# Reshaping a minibinder for a cyclophilin-like protein from Acidaminobacter

The surface covered by this binder is a patch of strands and loops, with exposed aromatic side chains among charged and polar ones. It belongs to a cyclophilin-like domain-containing protein from Acidaminobacter sp., and the sequence shown may be just one domain. The 71-residue minibinder rests the first two of its three helices against it.

Target sequence: MIITAGSYNFTVTLEKNSSAEALKQYLANEPVTLSLDDYAGMEKVGDLGTTLPRNDTQITTISGDVILYLGDQFSIYYGKNSWNFTMLGHIDDVEHLEEALGKGSIEVTLSLN

Starting binder: SEEEREKLREKAKEHMDEQLSYFKELLENSKSEKLIKLFLKRAKELNDKYEEEFPDLAEDFRKSIAELESQ

Co-folded model of the target and the binder:
């Protein structure tokens, strides 16, 4: 999966779970653009636009974690939060992630390729 | 053991304080009702996790949230 933020593209390695499979089906016909808001300088969070199956487990996030919260909230983490989350995947290379995400709200595009 | 329980209490307090610091940042920077509601959902989950074992910590956490909301 690819996350596009402005001129930056991030390759995401998806988890092998039903949540990640449902996400791939959600993206199957066309890319999806999300509006994400900055939550306390540690994550960009917004509505996914659909509800996916949950596979919640206790997670302490690191930069690049791609998270589903409550089945319908999509997050890109660049900080630490310890919570009962569904892991969707992880960004392979986080080197420019904070630069790409910026300080405020951002639009990102999710695509399979 | 009492030692294990005290370590769990310290971790619970630390987690609650971390979430309060995030709430302060949300209130100072975004003033977004959407993000405040998201925080309140997370705060309820954390309160409910520890309320039975450490009711004093959970009460202090709820009081701190209410105080921040009143500002």

All structures and binding effects here are computed, and would take experiments to confirm. Each design makes replacements in the running best, initially the starting binder, and is compared with it.

## Design 1: E25I, K34R, E69M

In the binder, Glu25 on helix 1 rests against the target's Ala40, and Lys34 on helix 2 forms a salt bridge with its Asp37. Glu69 on helix 3 has no lasting target contact.

The design comes out ahead in the prediction and becomes the running best, carrying all three replacements forward. Ile25 and Arg34 keep the same partners, Met69 stays off the interface, and binder Leu26 loses touch with Ala40. Isoleucine may suit alanine's methyl group better than glutamate does, but the contacts do not explain the gain.

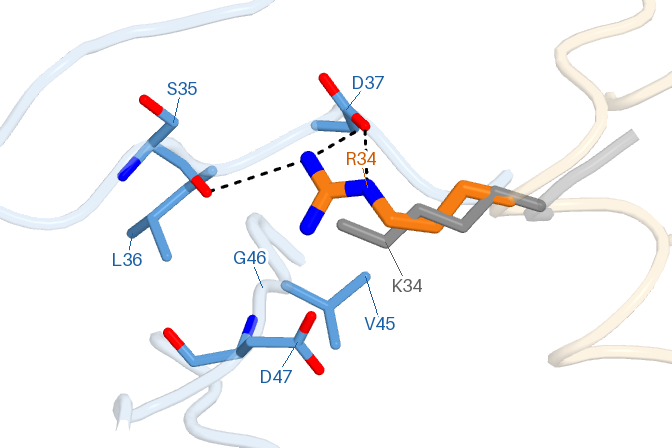
K34R near the target's Asp37 and Val45, with the old side chain gray, the new one orange and target residues blue. Here and below, any dashes link polar atoms that lie close in one sampled model; a bond that most other predictions lack is treated as absent in the text.

## Design 2: I25M, R34H, R42A

Binder Ile25 touches the target's Ala40, and Arg34 pairs with its Asp37. Arg42, on helix 2, lies against the target's Tyr39, Tyr69 and Trp83 and forms a salt bridge with its Glu43.

Predicted binding is far weaker, and the binder cannot be placed reliably. Alanine lacks arginine's reach and charge, and histidine is mostly neutral, so both salt bridges are probably forfeited.

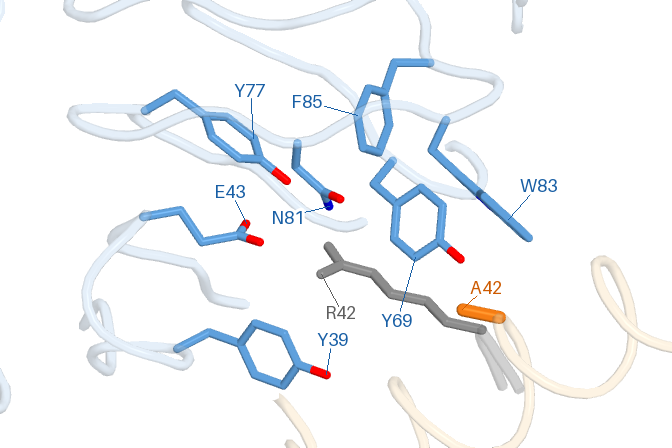
R42A with the target's Tyr39, Glu43, Tyr69 and Trp83.

## Design 3: L26F, E45D

Leu26 on binder helix 1 contacts the target's Tyr39. Glu45 on helix 2 hydrogen-bonds to the target's Tyr69 and Trp83, also leaning on the tyrosine.

The pair is predicted to destabilize the complex severely. Asp45 only grazes those rings, suggesting that a side chain one carbon shorter cannot reach. Phe26 still meets Tyr39, but binder Leu38 no longer does, so crowding may contribute.

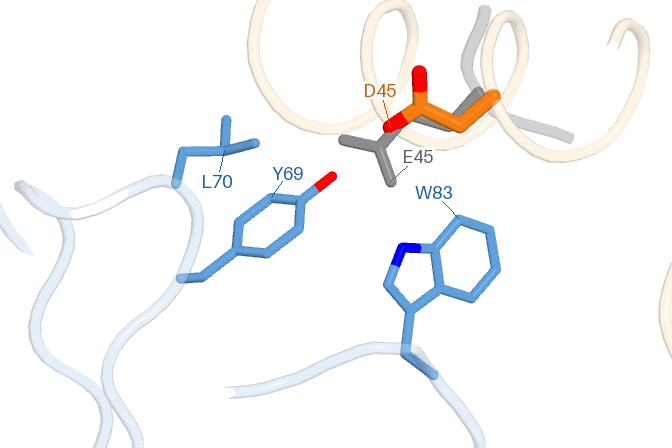
E45D beside the target's Tyr69, Leu70 and Trp83.

## Design 4: S32K, K41I

Ser32, in the loop between binder helices 1 and 2, just brushes the target's Asp37. Lys41 on helix 2 skims the target's Tyr69 and Leu70.

Predicted binding is stronger, and both replacements join the running best. Lys32 lies along Asp37, forms a salt bridge with it and hydrogen-bonds to the target's Ser105, while Ile41 settles against Leu70. Either the charge pairing or the nonpolar contact could account for the gain.

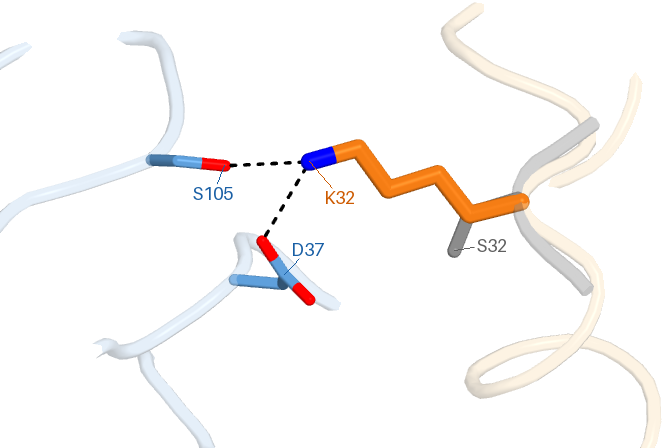
S32K with the target's Asp37 and Ser105.

## Design 5: Q19N, Y22R

On binder helix 1, Gln19 hydrogen-bonds to the target's Asn81 and touches its Trp83. Tyr22 covers the target's Ala40 and Met42 and hydrogen-bonds to its Lys80 backbone.

The replacements are predicted to be harmless but no help, so the running best stands. Asn19 gives up Asn81 and hardly reaches Trp83, while Arg22 keeps tyrosine's contacts and picks up Asn81. Binder Leu26 regains Ala40, but Glu18 loses its salt bridge to Lys80. Gains and losses may cancel.

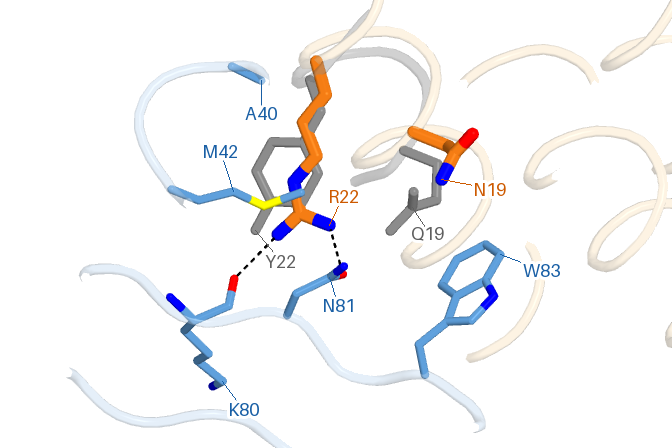
Y22R and Q19N with the target's Ala40, Met42, Lys80, Asn81 and Trp83.

## Design 6: Q19N, F23L, E33P

Binder Gln19 contacts the target's Asn81 and Trp83. Neither Phe23 on helix 1 nor Glu33 at the start of helix 2 consistently touches the target.

This design falls far behind in the prediction. Asn19 keeps only Trp83. Binder Tyr22 gains the target's Tyr39, but both it and Glu18 lose their bonds to Lys80. Leu23 and Pro33 remain off the interface, though they might disturb how the helices sit together.

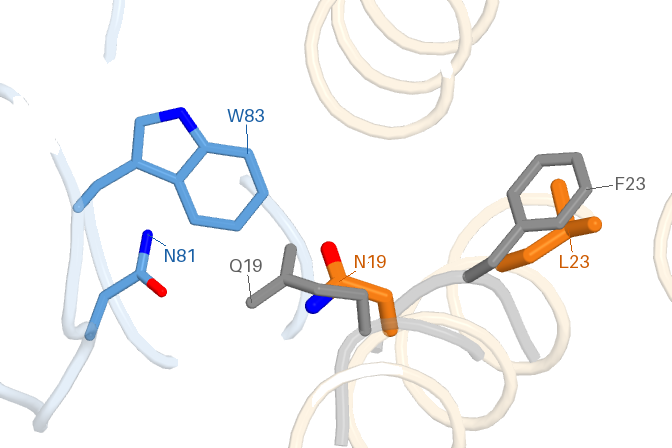
Q19N and F23L with the target's Asn81 and Trp83.

## Design 7: Q19N, Y22R, S70A

Binder Gln19 and Tyr22 reach the target's Ala40, Met42, Lys80, Asn81 and Trp83 between them. Ser70, ending helix 3, has no regular partner on the target.

Predicted binding is essentially unchanged, and nothing is carried forward. The contacts shift as in design 5, with Arg22 taking over the bond to Asn81. That comparison isolates S70A, which appears neutral.

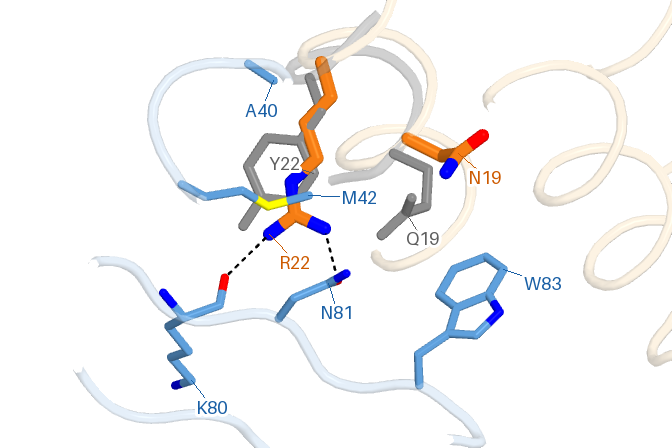
Y22R and Q19N amid the target's Ala40, Met42, Lys80, Asn81 and Trp83.

## Design 8: Y22R, S30G

Binder Tyr22 meets the target's Ala40, Met42 and Lys80 backbone, while Ser30, closing helix 1, stays off the interface.

The prediction puts this design level with the running best, which is retained. Arg22 again adds a bond to Asn81, and binder Leu26 regains Ala40. However, binder His15, Glu18 and Gln19 lose their polar links to the target's Ser82 backbone, Lys80 and Asn81, respectively. Arginine seems to trade interactions with its neighbors.

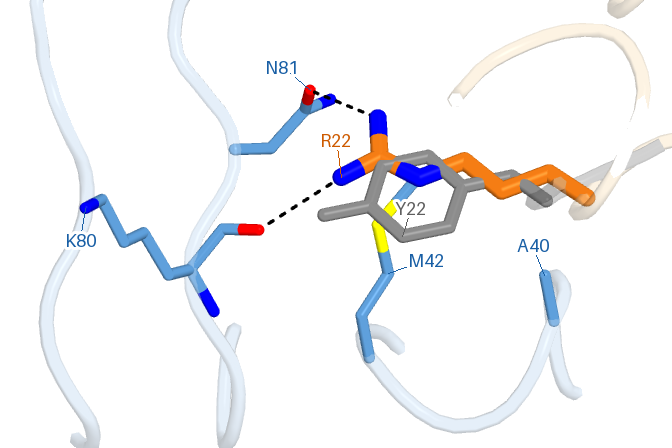
Y22R with the target's Ala40, Met42, Lys80 and Asn81.

## Design 9: I25A, L26A, R34K

Binder Ile25 and Leu26 touch the target's Ala40 and Tyr39, respectively. Arg34 now both rests on and pairs with the target's Asp37, and hydrogen-bonds to its Val45 backbone.

The combination is predicted to be harmful. The alanines still reach the target, but binder Leu38 loses Tyr39, and Lys34 has no stable partner. Since lysine paired with Asp37 in the starting binder, its usefulness probably depends on its surroundings.

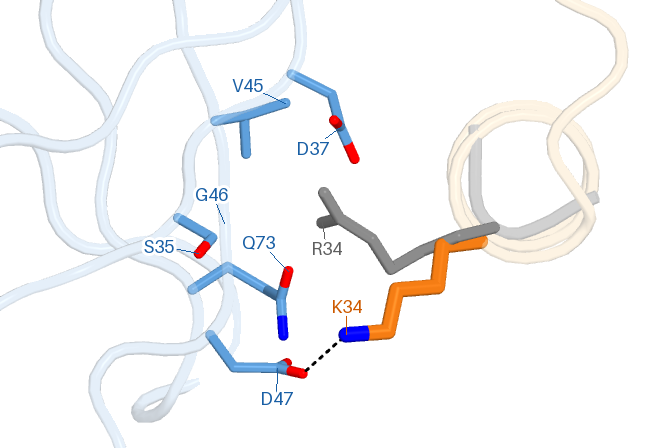
R34K near the target's Asp37, Val45 and Asp47.

## Design 10: Q19E, L35K, F39V

Binder Gln19 meets the target's Asn81 and Trp83. On helix 2, Leu35 leans on the target's Asp37 and Phe39 on its Tyr39.

Predicted binding is much weaker, with no trustworthy placement of the binder. Losing an aromatic ring while introducing charges may be too disruptive, though no single cause can be identified.

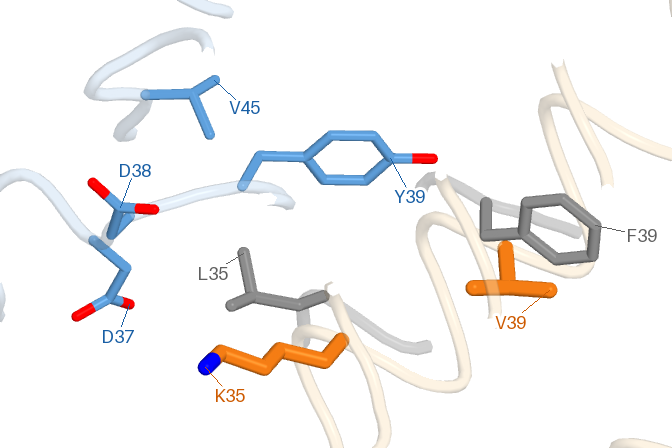
L35K and F39V, overlaid on the earlier design's pose, with the target's Asp37, Asp38, Tyr39 and Val45.

## Design 11: Q19Y, R42I

Binder Gln19 and Arg42 both touch the target's Trp83. The glutamine also reaches its Asn81, and the arginine its Tyr39, Glu43 and Tyr69.

The design comes out behind in the prediction. The binder sits differently, and neither new residue holds on to the target. Isoleucine cannot pair with Glu43, which may help explain the shift.

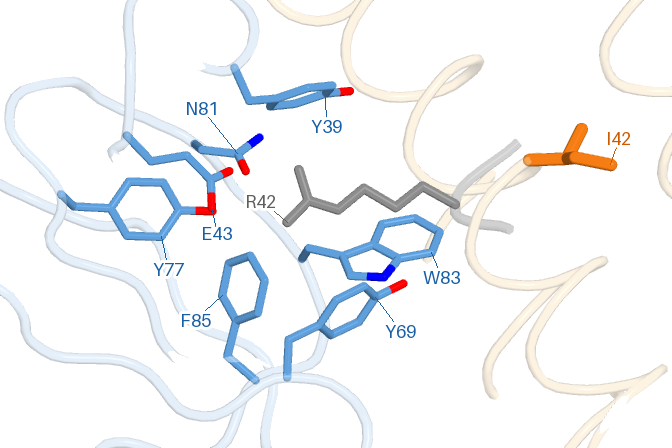
R42I with the target's Tyr39, Glu43, Tyr69 and Trp83.

## Design 12: I25F, F39I, I41Y

Binder Ile25, Phe39 and Ile41 make nonpolar contacts with the target's Ala40, Tyr39 and Leu70, respectively.

These replacements are predicted to be very harmful. Each keeps its partner, although binder Glu18 loses its salt bridge to the target's Lys80. Designs 5, 7 and 8 tolerate that loss, so the contacts leave this drop unexplained.

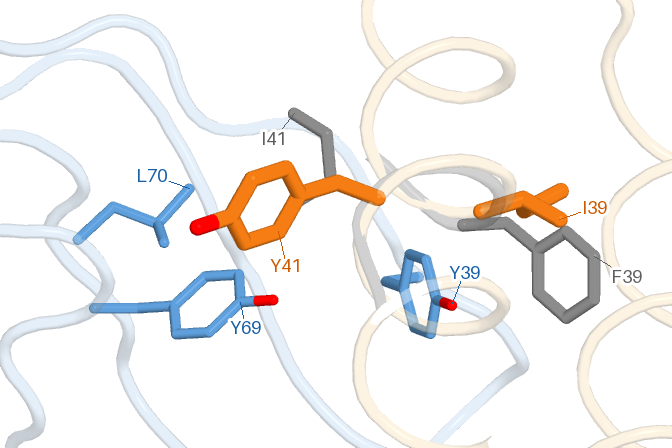
I41Y and F39I with the target's Tyr39, Tyr69 and Leu70.

## Design 13: K32N, F39Q, E45S

Binder Lys32 engages the target's Asp37 and Ser105, Phe39 its Tyr39, and Glu45 its Tyr69 and Trp83.

The complex is predicted to be greatly destabilized. Asn32 keeps only a hydrogen bond to Asp37, and Ser45 scarcely reaches Trp83. Gln39 touches and hydrogen-bonds to the target's Tyr39, but that apparently cannot offset the lost charge, reach and aromatic surface.

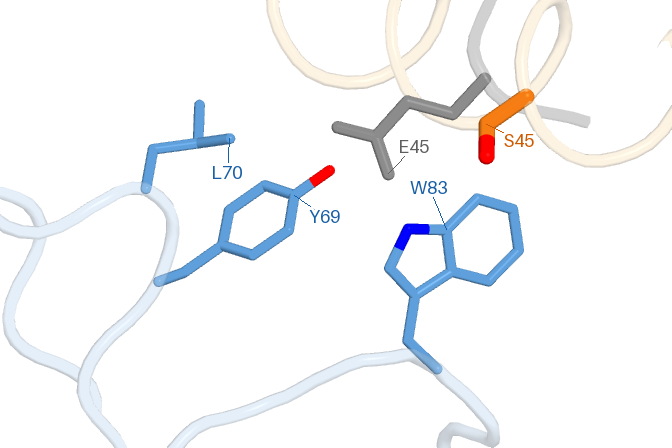
E45S beside the target's Tyr69, Leu70 and Trp83.

## Design 14: Q19D, F39Y

Binder Gln19 contacts the target's Asn81 and Trp83, and Phe39 rests against its Tyr39.

Predicted binding is far weaker. Asp19 disengages from the target, and binder Glu18 loses the target's Lys80, while the new tyrosine keeps phenylalanine's partner. A short acid may be unsuited to the spot beside Trp83, or the added hydroxyl may fit poorly.

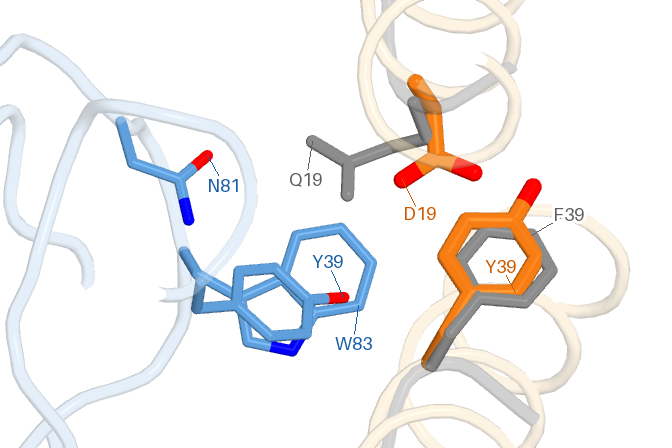
Q19D and F39Y with the target's Tyr39, Asn81 and Trp83.

## Design 15: E18L, Q19R, I25F

Along binder helix 1, Glu18 pairs with the target's Lys80, Gln19 meets its Asn81 and Trp83, and Ile25 touches its Ala40.

The prediction leaves this design far behind, without a dependable binding arrangement. Removing an acid and adding a base near Lys80 could be unfavorable, as could the bulk of Phe25.

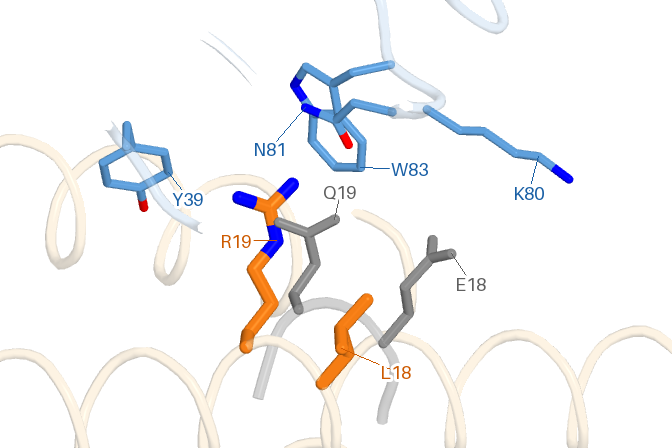
Q19R and E18L with the target's Tyr39, Lys80, Asn81 and Trp83.

## Design 16: Q19N, I25K, R42E

Binder Gln19 contacts the target's Asn81 and Trp83, and Ile25 its Ala40. Arg42 reaches across the target's aromatic rings to its Glu43.

The set is predicted to destabilize the complex sharply. The binder shifts position, and none of the new side chains maintains contact. Repulsion between binder Glu42 and target Glu43 is a plausible contributor.

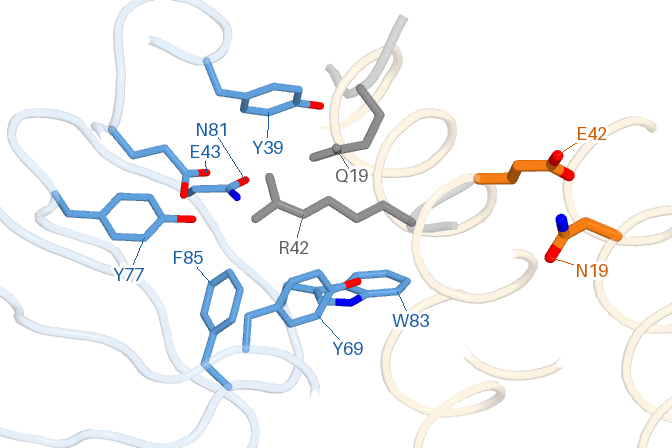
R42E and Q19N with the target's Tyr39, Glu43, Tyr69, Asn81 and Trp83.

## Design 17: K32T, F39P, R42V

Binder Lys32 bonds to the target's Asp37 and Ser105. Phe39 and Arg42 share the target's Tyr39, with the arginine also meeting its Glu43, Tyr69 and Trp83.

Predicted binding is much weaker, and the binder's position is uncertain. Threonine and valine cannot form salt bridges, and a mid-helix proline probably distorts helix 2.

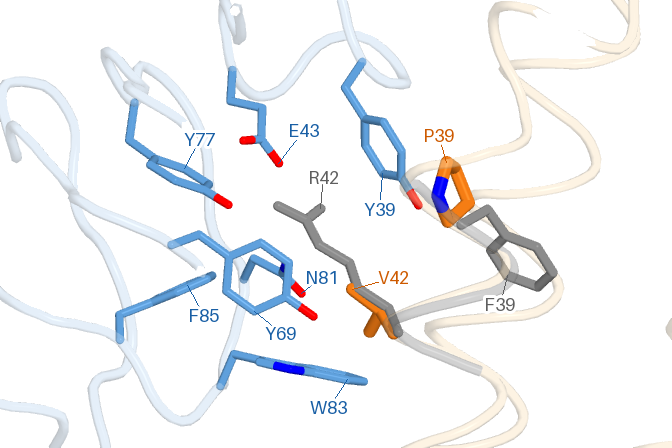
R42V and F39P, overlaid on the earlier design's pose, with the target's Tyr39, Glu43, Tyr69 and Trp83.

## What this target wants from a binder

The overall best is design 4, carrying E25I, S32K, K34R, K41I and E69M. It comes out ahead of the starting binder in the prediction, and its interface is modelled with confidence.

Final binder: SEEEREKLREKAKEHMDEQLSYFKILLENSKKERLIKLFLIRAKELNDKYEEEFPDLAEDFRKSIAELMSQ

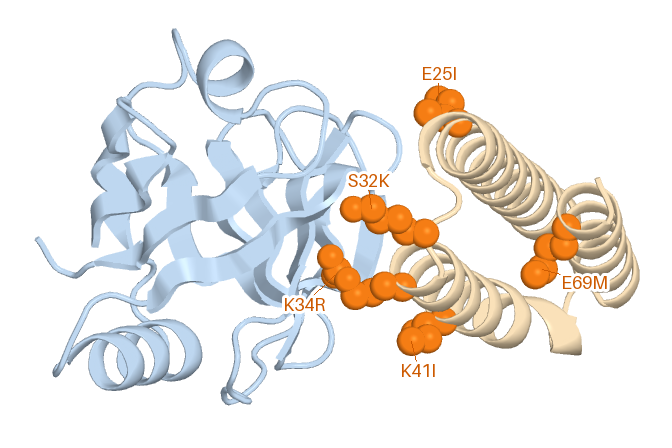
The final complex, with the target pale blue, the binder pale orange and side chains that differ from the start as orange spheres.

Because replacements came in groups, individual preferences are inferences. At the center, the predictions favor keeping binder Phe39, Arg42 and Glu45, which supply an aromatic ring against the target's Tyr39, a long base for its Glu43, and an acid able to reach its Tyr69 and Trp83. Every design that alters one of them comes out behind. Binder Leu26, Leu35, Leu38 and Leu46 provide the surrounding nonpolar contact.

At the edges, the predictions favor binder Lys32 and Arg34 around the target's Asp37, with Ile25 and Ile41 against its Ala40 and Leu70. Binder His15, Glu18, Gln19 and Tyr22 cover the target's stretch from Lys80 to Trp83. Arginine is tolerated at binder position 22, as is asparagine at 19 alongside it, without predicted benefit.

The predictions argue against shortening binder Glu45, removing or reversing the charge of Arg42, and putting proline inside helix 2. They also offer no support for charged or aromatic side chains at binder position 19, or aromatic rings at 25, 26 and 41.